The target is the transcription elongation factor 1 homolog from Microsporidia.

Target sequence: MGRKKTLRSKLRTKKKKHALESRFNCPECSNENVVHCKVDRKINRGSAFCTVCGASFGCSVNNLTQPIDVYSNWIDSLTDK

Starting antibody Fv, numbered sequentially along each chain: VH: QVQLVQSGGEVKKPGASVKVSCKASGYTFTDYGISWVRQAPGQGLEWMGWINAYSGETNYEQKFQGRVTMTTDTSTGTAYMELRSLTSDDTAVYYCARGPPILFNPNGGSSLMVWGQGTTVTVSS VL: DIQLTQSPDSLAVSLGERATINCKSSQSLFDSEDGKNYLAWYQQKPGQPPKLLIYWASIRRSGVPDRFSGSGSGTDFTLTISSLQAEDVAVYYCQQSYSSSLTFGGGTKVDIK

Modelled complex:
Amino acid sequence: MGRKKTLRSKLRTKKKKHALESRFNCPECSNENVVHCKVDRKINRGSAFCTVCGASFGCSVNNLTQPIDVYSNWIDSLTDK
Amino acid sequence: QVQLVQSGGEVKKPGASVKVSCKASGYTFTDYGISWVRQAPGQGLEWMGWINAYSGETNYEQKFQGRVTMTTDTSTGTAYMELRSLTSDDTAVYYCARGPPILFNPNGGSSLMVWGQGTTVTVSS
Amino acid sequence: DIQLTQSPDSLAVSLGERATINCKSSQSLFDSEDGKNYLAWYQQKPGQPPKLLIYWASIRRSGVPDRFSGSGSGTDFTLTISSLQAEDVAVYYCQQSYSSSLTFGGGTKVDIK
């Protein structure tokens, strides 16, 4: 993995992870393919983040949860008003 | 709405310590880290360090290593920055700020999207 | 530490004219793995916290007017205000997040001539 990653010099560990994030349309700013989703199963959390407007969302996950499910939860949270 | 609300201004004598609080609301506190940035009167911005609100892991700027302690209270969603052995050079406005989720920023390096209102700390004899 | 040098320290620009602020980094902020430059720009008005304008060198944050643009790559970056407005009088800071130890430029004060 190499994101933010990516610890630089003495750090070479992290790259990773690529075809990796799914890209989705942002529900806040409506830009296409700008939302990234990640799941961390070690702490059972998922996060979504828009690279254009900075809107974000977090939720609990389990062993079956995929990045697209995090996005779906975000969308659901906005329509449950 | 996402907010960071800081404790009120303080006046301290040299040699004392100060502990500034930063109350977060409007988001899941433990999904993010908090950076602390200060600004001396008439001067630029100086990053002091970052704390992971989930793990408690910290990364301090070298200049503050040994003098600063950053903590969180996850039950209240509050971050704290304590600076010890104050001198007049520590007179500044202290800001807390938040970037993207930790999953996208595991080492704390990020742009800072949400800022507290600032806490003025004055160190004078 | 990565040093950021802003220039000029201050500038005065007539209303409606272009303002140009430069930020030079002591090392490259470009990450070849994701193709991004880890450079941000902030605006700060007196008595207020900084406000993020631009991140990844050129991405304008939602709600920031179109007259603000960022450009550059590697070590040399520019913030441009294409038509200066009265409300743009502020100090502008660049910031790198390539390193986990963040640093800011020294600031550029923008005034109306």

Every structure and effect here comes from comparing computed models of the complex, and nothing is measured.

Our first candidate pairs heavy-chain F104P with light-chain E33Y, and the pair seems to diminish predicted affinity sharply. In the starting design, heavy-chain F104, in CDR-H3, lies across two target strands, against H36 to K38 and S47 to F49. Light-chain E33 only grazes the target's K5. The candidate cannot be placed reliably, so we have no new contacts to read. Losing the broad aromatic ring is the likelier cause, and we keep the starting sequence as the parent.

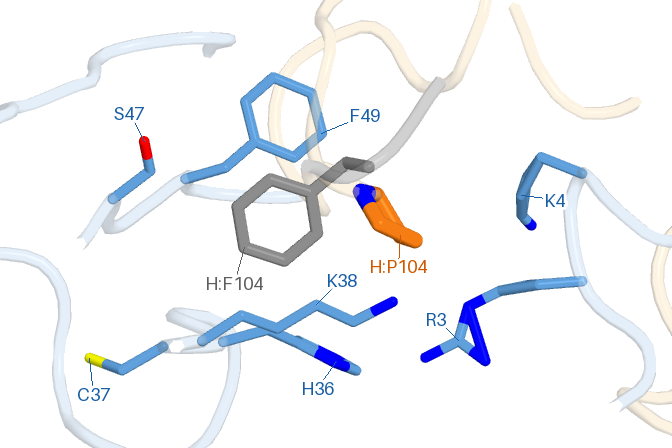
Heavy-chain F104P, laid onto the parent's pose near target H36, K38 and F49, with the old side chain gray, the new one orange and target residues blue. These views use one predicted model apiece and draw its polar contacts as dashes; the text follows the consensus of the predictions, so the two can differ.

The variant with heavy-chain T28Y and light-chain R61I is predicted to engage the target more strongly than the parent sequence does. In CDR-H1, the threonine hardly reaches the target's R45, while tyrosine rests against it, and an aromatic ring is a good partner for arginine. The light-chain isoleucine only brushes target V52, but its neighbor S62 gains a backbone hydrogen bond to that valine. Light-chain D31 loses its salt bridge to target K5. Either substitution could account for the gain, and both go forward.

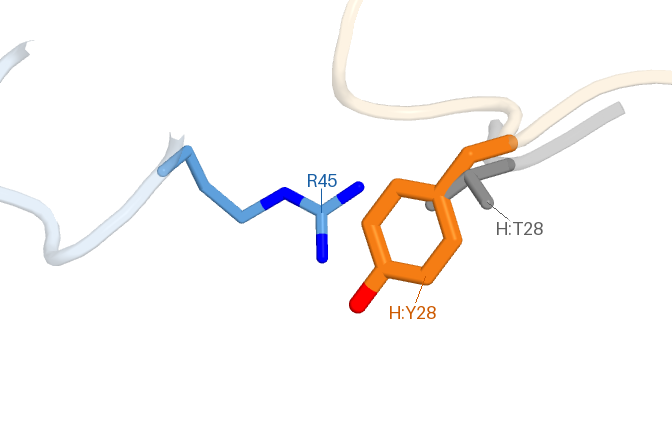
Heavy-chain T28Y beside target R45.

With heavy-chain P101V and light-chain S62N, predicted binding worsens greatly. Heavy-chain P101 sits against the target's S47, F49 and S56, and light-chain S62 against V52 and C53. No dependable complex emerges for the candidate. Proline restricts the backbone, so valine may leave CDR-H3 less well shaped for the sheet, though the asparagine could also contribute. The parent stays.

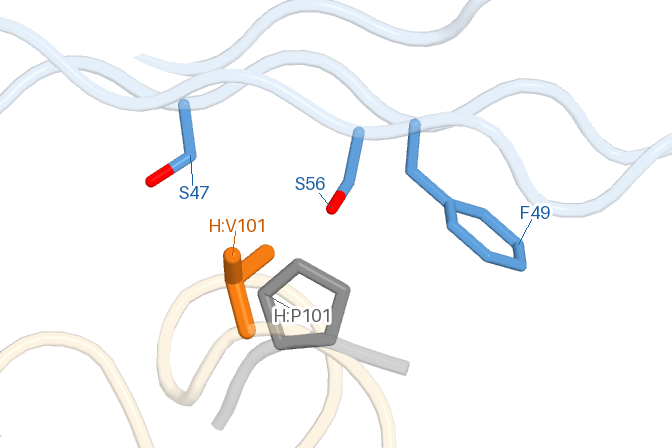
Heavy-chain P101V with target S47, F49 and S56.

If the binder acquires heavy-chain Y32H and light-chain Y38Q, we expect a more stable complex. The heavy-chain tyrosine hydrogen-bonds to the target's S56, which histidine only skims. Light-chain position 38 has no consistent contact with either residue. The binder settles into a different position, but these contacts do not explain the gain. We carry both substitutions forward.

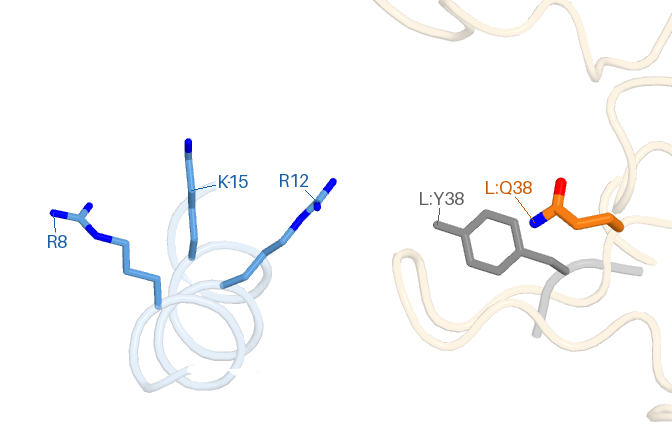
Light-chain Y38Q with target R8, R12 and K15.

As a variant of the parent sequence, heavy-chain D31Y with heavy-chain Y54F is predicted to be about as effective a binder. The aspartate's salt bridge to target R45 gives way to a tyrosine that lies against R45, G58 and C59 and hydrogen-bonds to the C59 backbone. In CDR-H2, phenylalanine keeps the contact with target I43 and adds R45.

As the binder repositions, heavy-chain T30 gains hydrogen bonds to target R45, heavy-chain Y28 moves from R45 to F57, and heavy-chain M113 leaves target G54. Gains and losses apparently cancel, and the parent is unchanged.

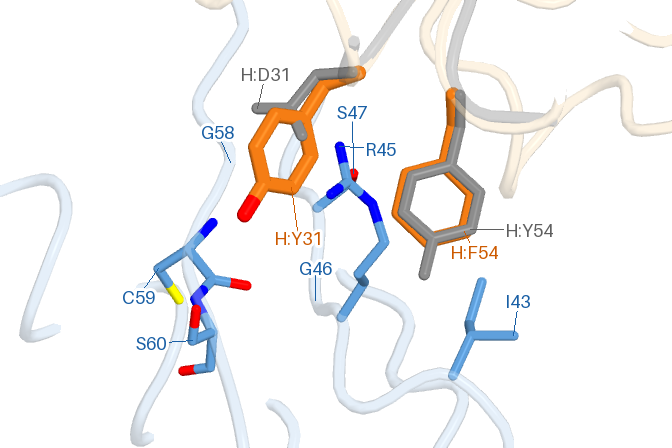
Heavy-chain D31Y and Y54F with target I43, R45, G58 and C59, the old binder laid onto the new pose.

According to the structural model, heavy-chain F104S with light-chain I61V greatly decreases binding, and the binder finds no convincing placement. The light-chain change trims a side chain that scarcely meets target V52. The heavy-chain change leaves a small hydroxyl where a ring spanned the target's H36, K38 and F49, which looks the more serious loss. We keep the parent.

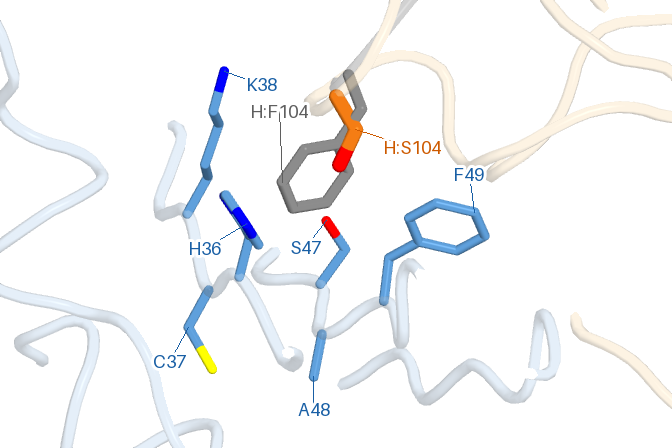
Heavy-chain F104S with target H36 to K38 and S47 to F49.

Now heavy-chain D31Y and Y54F return with heavy-chain N105A and light-chain I59T, and together they seem to enhance predicted affinity. The aromatic pair makes the same contacts around target I43, R45 and C59 as before, and heavy-chain Y28 again moves to target F57. This time heavy-chain H32 hydrogen-bonds to target S56.

Since the pair alone was neutral, the difference presumably involves N105A, I59T or both. Yet heavy-chain position 105 has no lasting contact before or after, and light-chain position 59 merely grazes target T51, so the effect may be indirect. All four substitutions enter the parent sequence.

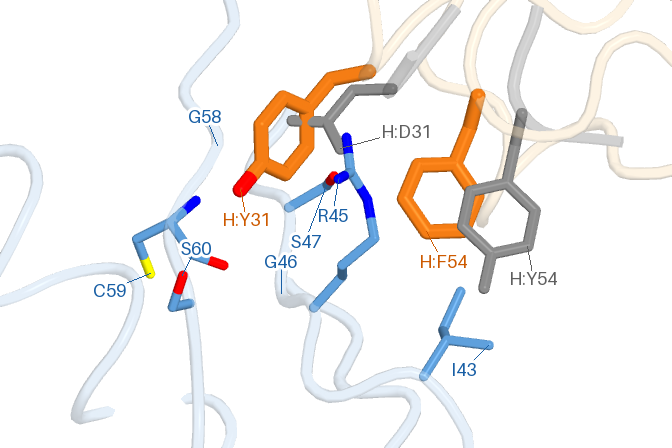
Heavy-chain D31Y and Y54F with target I43, R45, G58 and C59.

The candidate with heavy-chain Y31T and L103R is predicted to engage the target far less strongly than the parent, with no reliable arrangement. Threonine is probably too short to reach the target's C59 backbone as tyrosine does. Heavy-chain L103 lies against target K38, V39, D40, G46 and S47, and arginine would bring a long, charged side chain into that space, close to a lysine. Either could be costly, and neither is kept.

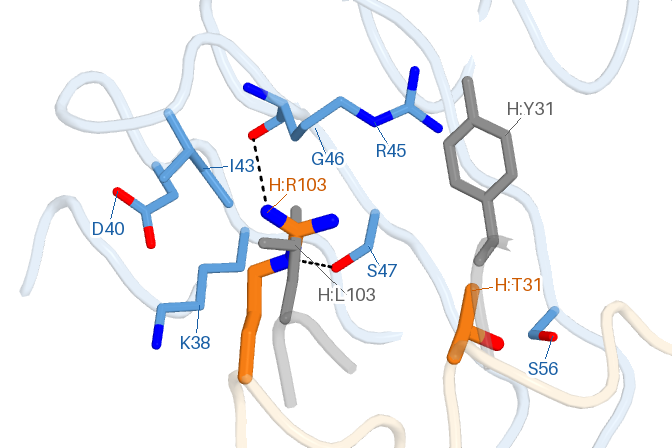
Heavy-chain L103R and Y31T with target K38, D40, R45 and S47.

With heavy-chain P101D, F104I and M113V plus light-chain Y55R, modelled binding worsens greatly. Here we do have a rearranged complex to inspect. The aspartate forms a salt bridge with target R45 and a hydrogen bond to S47, but gives up the proline's contacts with F49 and S56. Isoleucine keeps target S47 and F49 while losing the H36 to K38 strand, and valine loses the methionine's hold on F49 and G54.

The light-chain arginine bonds to the backbone of target G54 instead of T51, and heavy-chain Y31 switches from target C59 to S60. The new polar contacts apparently cannot replace the close fit against the sheet, so the parent stands.

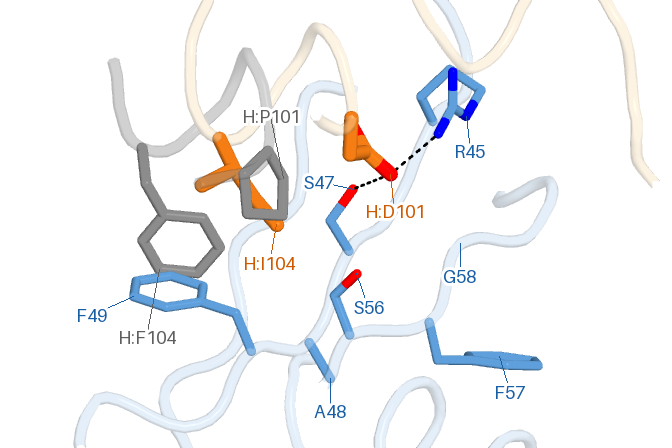
Heavy-chain F104I and P101D with target R45, S47, F49 and S56.

Given light-chain D34E and S62E, the complex is expected to be about as stable as before. Light-chain position 34 makes no persistent contact either way. Glutamate at light-chain 62 preserves the backbone bond to target V52 and the contacts with V52 and C53, reaches C29, and hydrogen-bonds to N31. The cost of taking a carboxylate out of water may offset those additions. We stay with the parent.

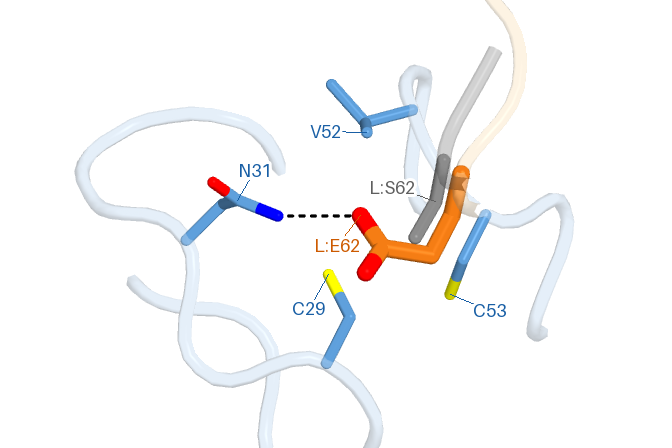
Light-chain S62E with target C29, N31, V52 and C53.

Heavy-chain T30V with F104I makes a much weaker predicted binder than the parent, and its position on the target is unresolved. Valine has threonine's shape but lacks the hydroxyl that hydrogen-bonds to target R45. Isoleucine is hydrophobic, but we have seen it fall short of the target's H36 to K38 strand, so a flat ring may matter as well. Both are set aside.

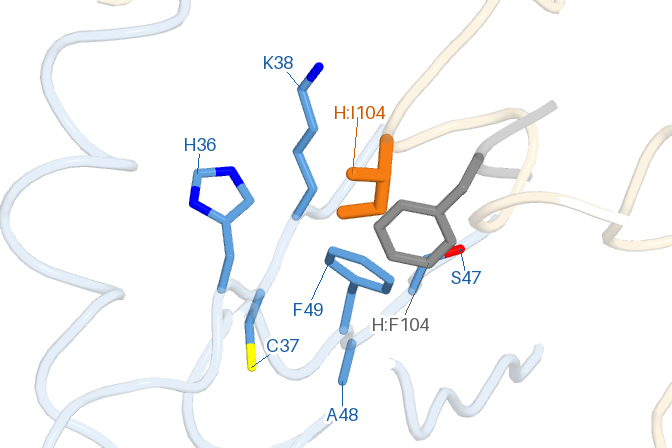
Heavy-chain F104I with target H36 to K38 and S47 to F49.

In the model, heavy-chain Y31H and R98W with light-chain T59A and R60M greatly decrease binding, leaving no trustworthy complex. In the parent, heavy-chain R98 only skims target G54 and S56, and the two light-chain residues brush target T51 and V52. Histidine may miss the tyrosine's bond to target C59, or tryptophan may crowd the base of CDR-H3. We cannot separate these effects, and we keep none of the changes.

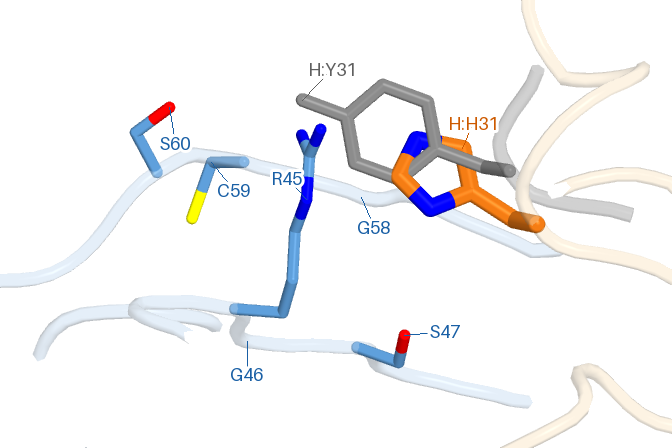
Heavy-chain Y31H with target R45, G58 and C59.

Heavy-chain Y31N and P101I seem to cut predicted affinity steeply, again without a credible placement. Asparagine offers much less surface than tyrosine to the target's R45, G58 and C59. Isoleucine, like valine earlier, keeps a nonpolar side chain near target F49 but gives up proline's rigidity. Either loss could matter, and the parent remains.

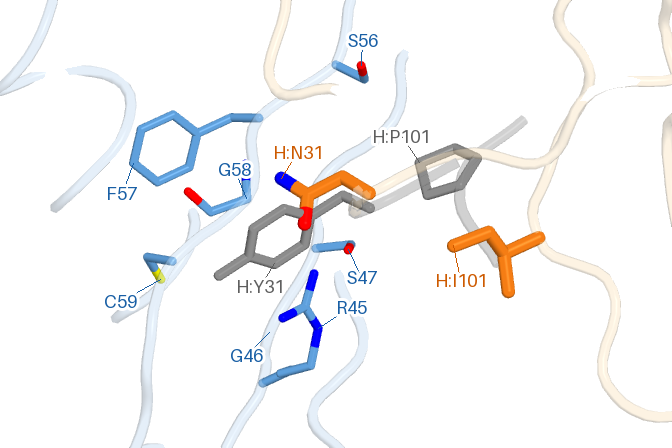
Heavy-chain Y31N and P101I, laid onto the parent's pose near target R45, S47, S56 and C59.

The variant with heavy-chain L103F and F104S is expected to engage the target far more weakly than the parent, and the model cannot settle where it sits. In effect, the ring moves one position along CDR-H3. It may fit poorly in the leucine's place by target K38 and D40, and serine probably leaves H36 and F49 uncovered. We do not adopt it.

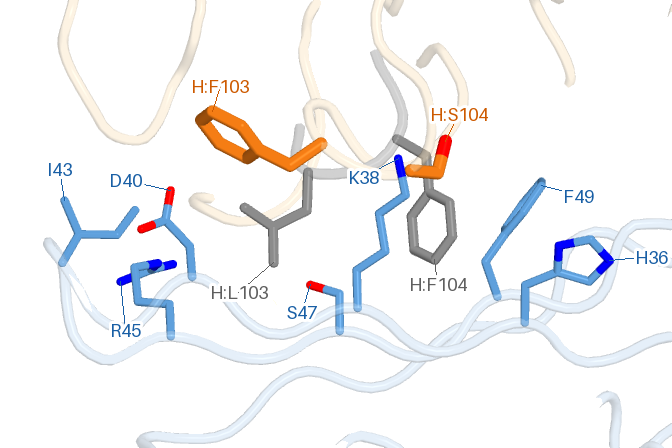
Heavy-chain L103F and F104S, laid onto the parent's pose near target H36, K38, D40 and F49.

With heavy-chain R98K and L103Y plus light-chain S32R and I61P, predicted binding worsens markedly, and no well-defined complex forms. In the parent, light-chain S32 has no regular contact, while heavy-chain R98 and light-chain I61 meet the target only lightly. Heavy-chain L103 is the substantial contact, and tyrosine may be too bulky between target K38 and S47. Proline could also distort CDR-L2. The parent is retained.

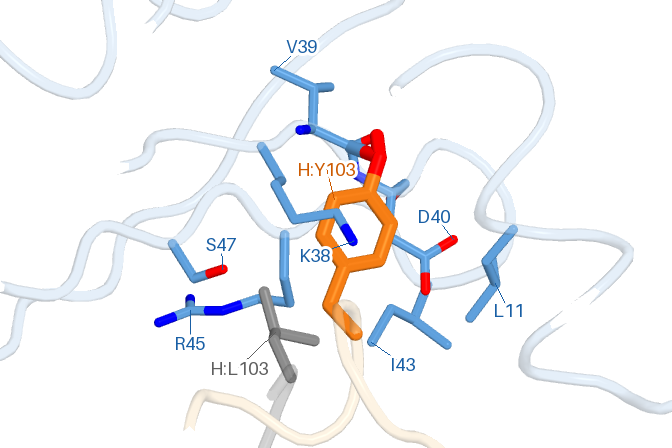
Heavy-chain L103Y with target K38, V39, D40 and S47.

Should the binder acquire light-chain Y55H and S62T, the modelled complex becomes more stable. Histidine, at a framework position, keeps the tyrosine's contact with target T51 and its hydrogen bond to that backbone. Threonine keeps the serine's contacts, reaches target C29, and adds another hydrogen bond to the V52 backbone.

Light-chain I61 now rests against target V52, and heavy-chain M113 against C53. This suggests a snugger fit around the T51 to C53 loop, though we cannot credit either substitution alone. Both join the parent sequence.

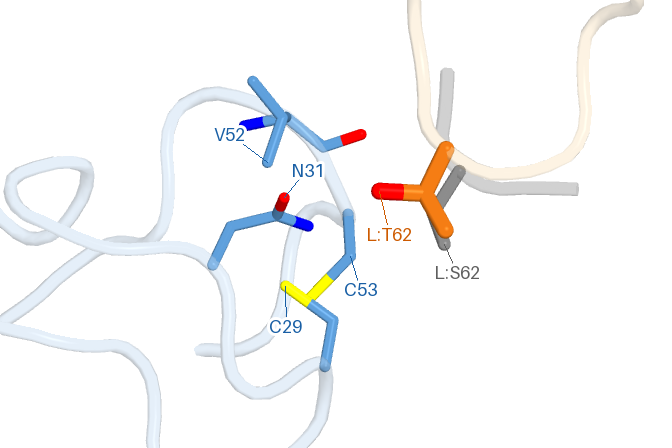
Light-chain S62T with target C29, N31, V52 and C53.

As a variant of this parent, heavy-chain P101F with light-chain Q38S is a far weaker predicted binder, with no secure position on the target. The light-chain glutamine has no stable contact to lose, so suspicion falls on replacing the compact proline beside target S47, F49 and S56. Small, large and charged replacements have all accompanied steep losses there. We leave the parent as it is.

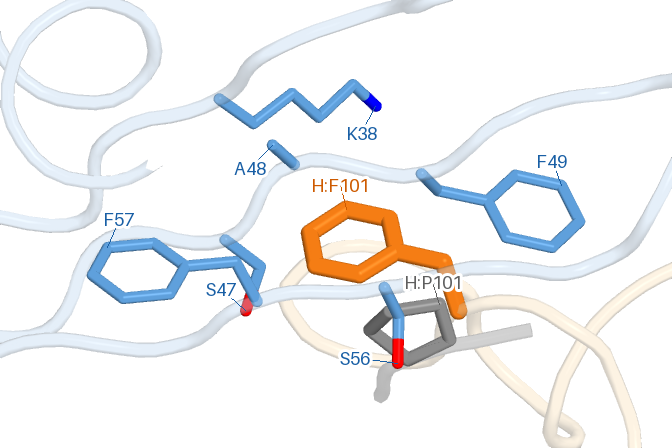
Heavy-chain P101F, laid onto the parent's pose near target S47, F49 and S56.

According to the model, light-chain S32T with Q38H leaves binding essentially unaffected. Neither CDR-L1 position holds a contact before or after, which fits that result. Heavy-chain M113 trades target C53 for F49, and light-chain H55 loosens against target T51. These substitutions are not carried forward.

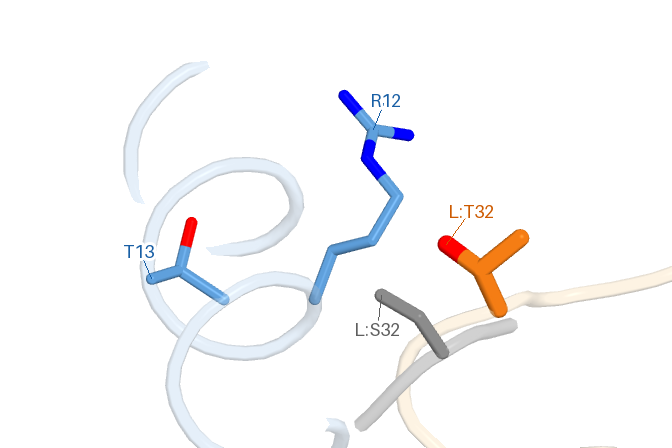
Light-chain S32T with target R12 and T13.

That parent sequence is our best design, predicted to bind far better than the start and with a confidently modelled interface. It carries heavy-chain T28Y, D31Y, Y32H, Y54F and N105A, and light-chain Y38Q, Y55H, I59T, R61I and S62T.

Final design: VH: QVQLVQSGGEVKKPGASVKVSCKASGYYFTYHGISWVRQAPGQGLEWMGWINAFSGETNYEQKFQGRVTMTTDTSTGTAYMELRSLTSDDTAVYYCARGPPILFAPNGGSSLMVWGQGTTVTVSS VL: DIQLTQSPDSLAVSLGERATINCKSSQSLFDSEDGKNQLAWYQQKPGQPPKLLIHWASTRITGVPDRFSGSGSGTDFTLTISSLQAEDVAVYYCQQSYSSSLTFGGGTKVDIK

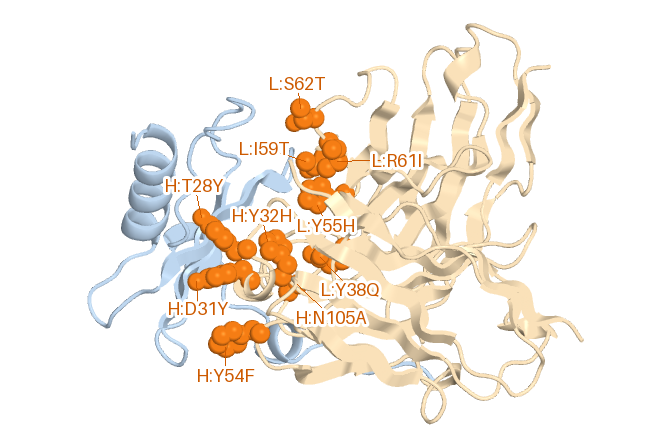
The final complex, with the target pale blue, the binder pale orange and side chains that differ from the start as orange spheres.

So what does this target want? The predictions favor a close, nonpolar fit of CDR-H3 against its sheet. That means rigid heavy-chain P101 by target S47, F49 and S56, aliphatic L103 by K38 to D40, and aromatic F104 spanning H36 to F49, with heavy-chain P100 and M113 alongside. Every candidate that changes heavy-chain 101, 103 or 104 fares far worse, although each also carries other substitutions.

Around target I43, R45 and F57 to C59, the predictions favor aromatic rings at heavy-chain 28, 31 and 54, supported by hydrogen bonds from heavy-chain T30 and H32. At the target's T51 to C53 loop, they favor hydrogen bonds to the backbone from light-chain H55 and T62, with nonpolar contact from light-chain W56 and I61.

They argue against adding charge or bulk at heavy-chain 101 and 103, losing the ring at 104, or shortening the tyrosine at 31 in the final design. And they give little reason to pursue a new salt bridge or hydrogen bond at the expense of the fit against the sheet.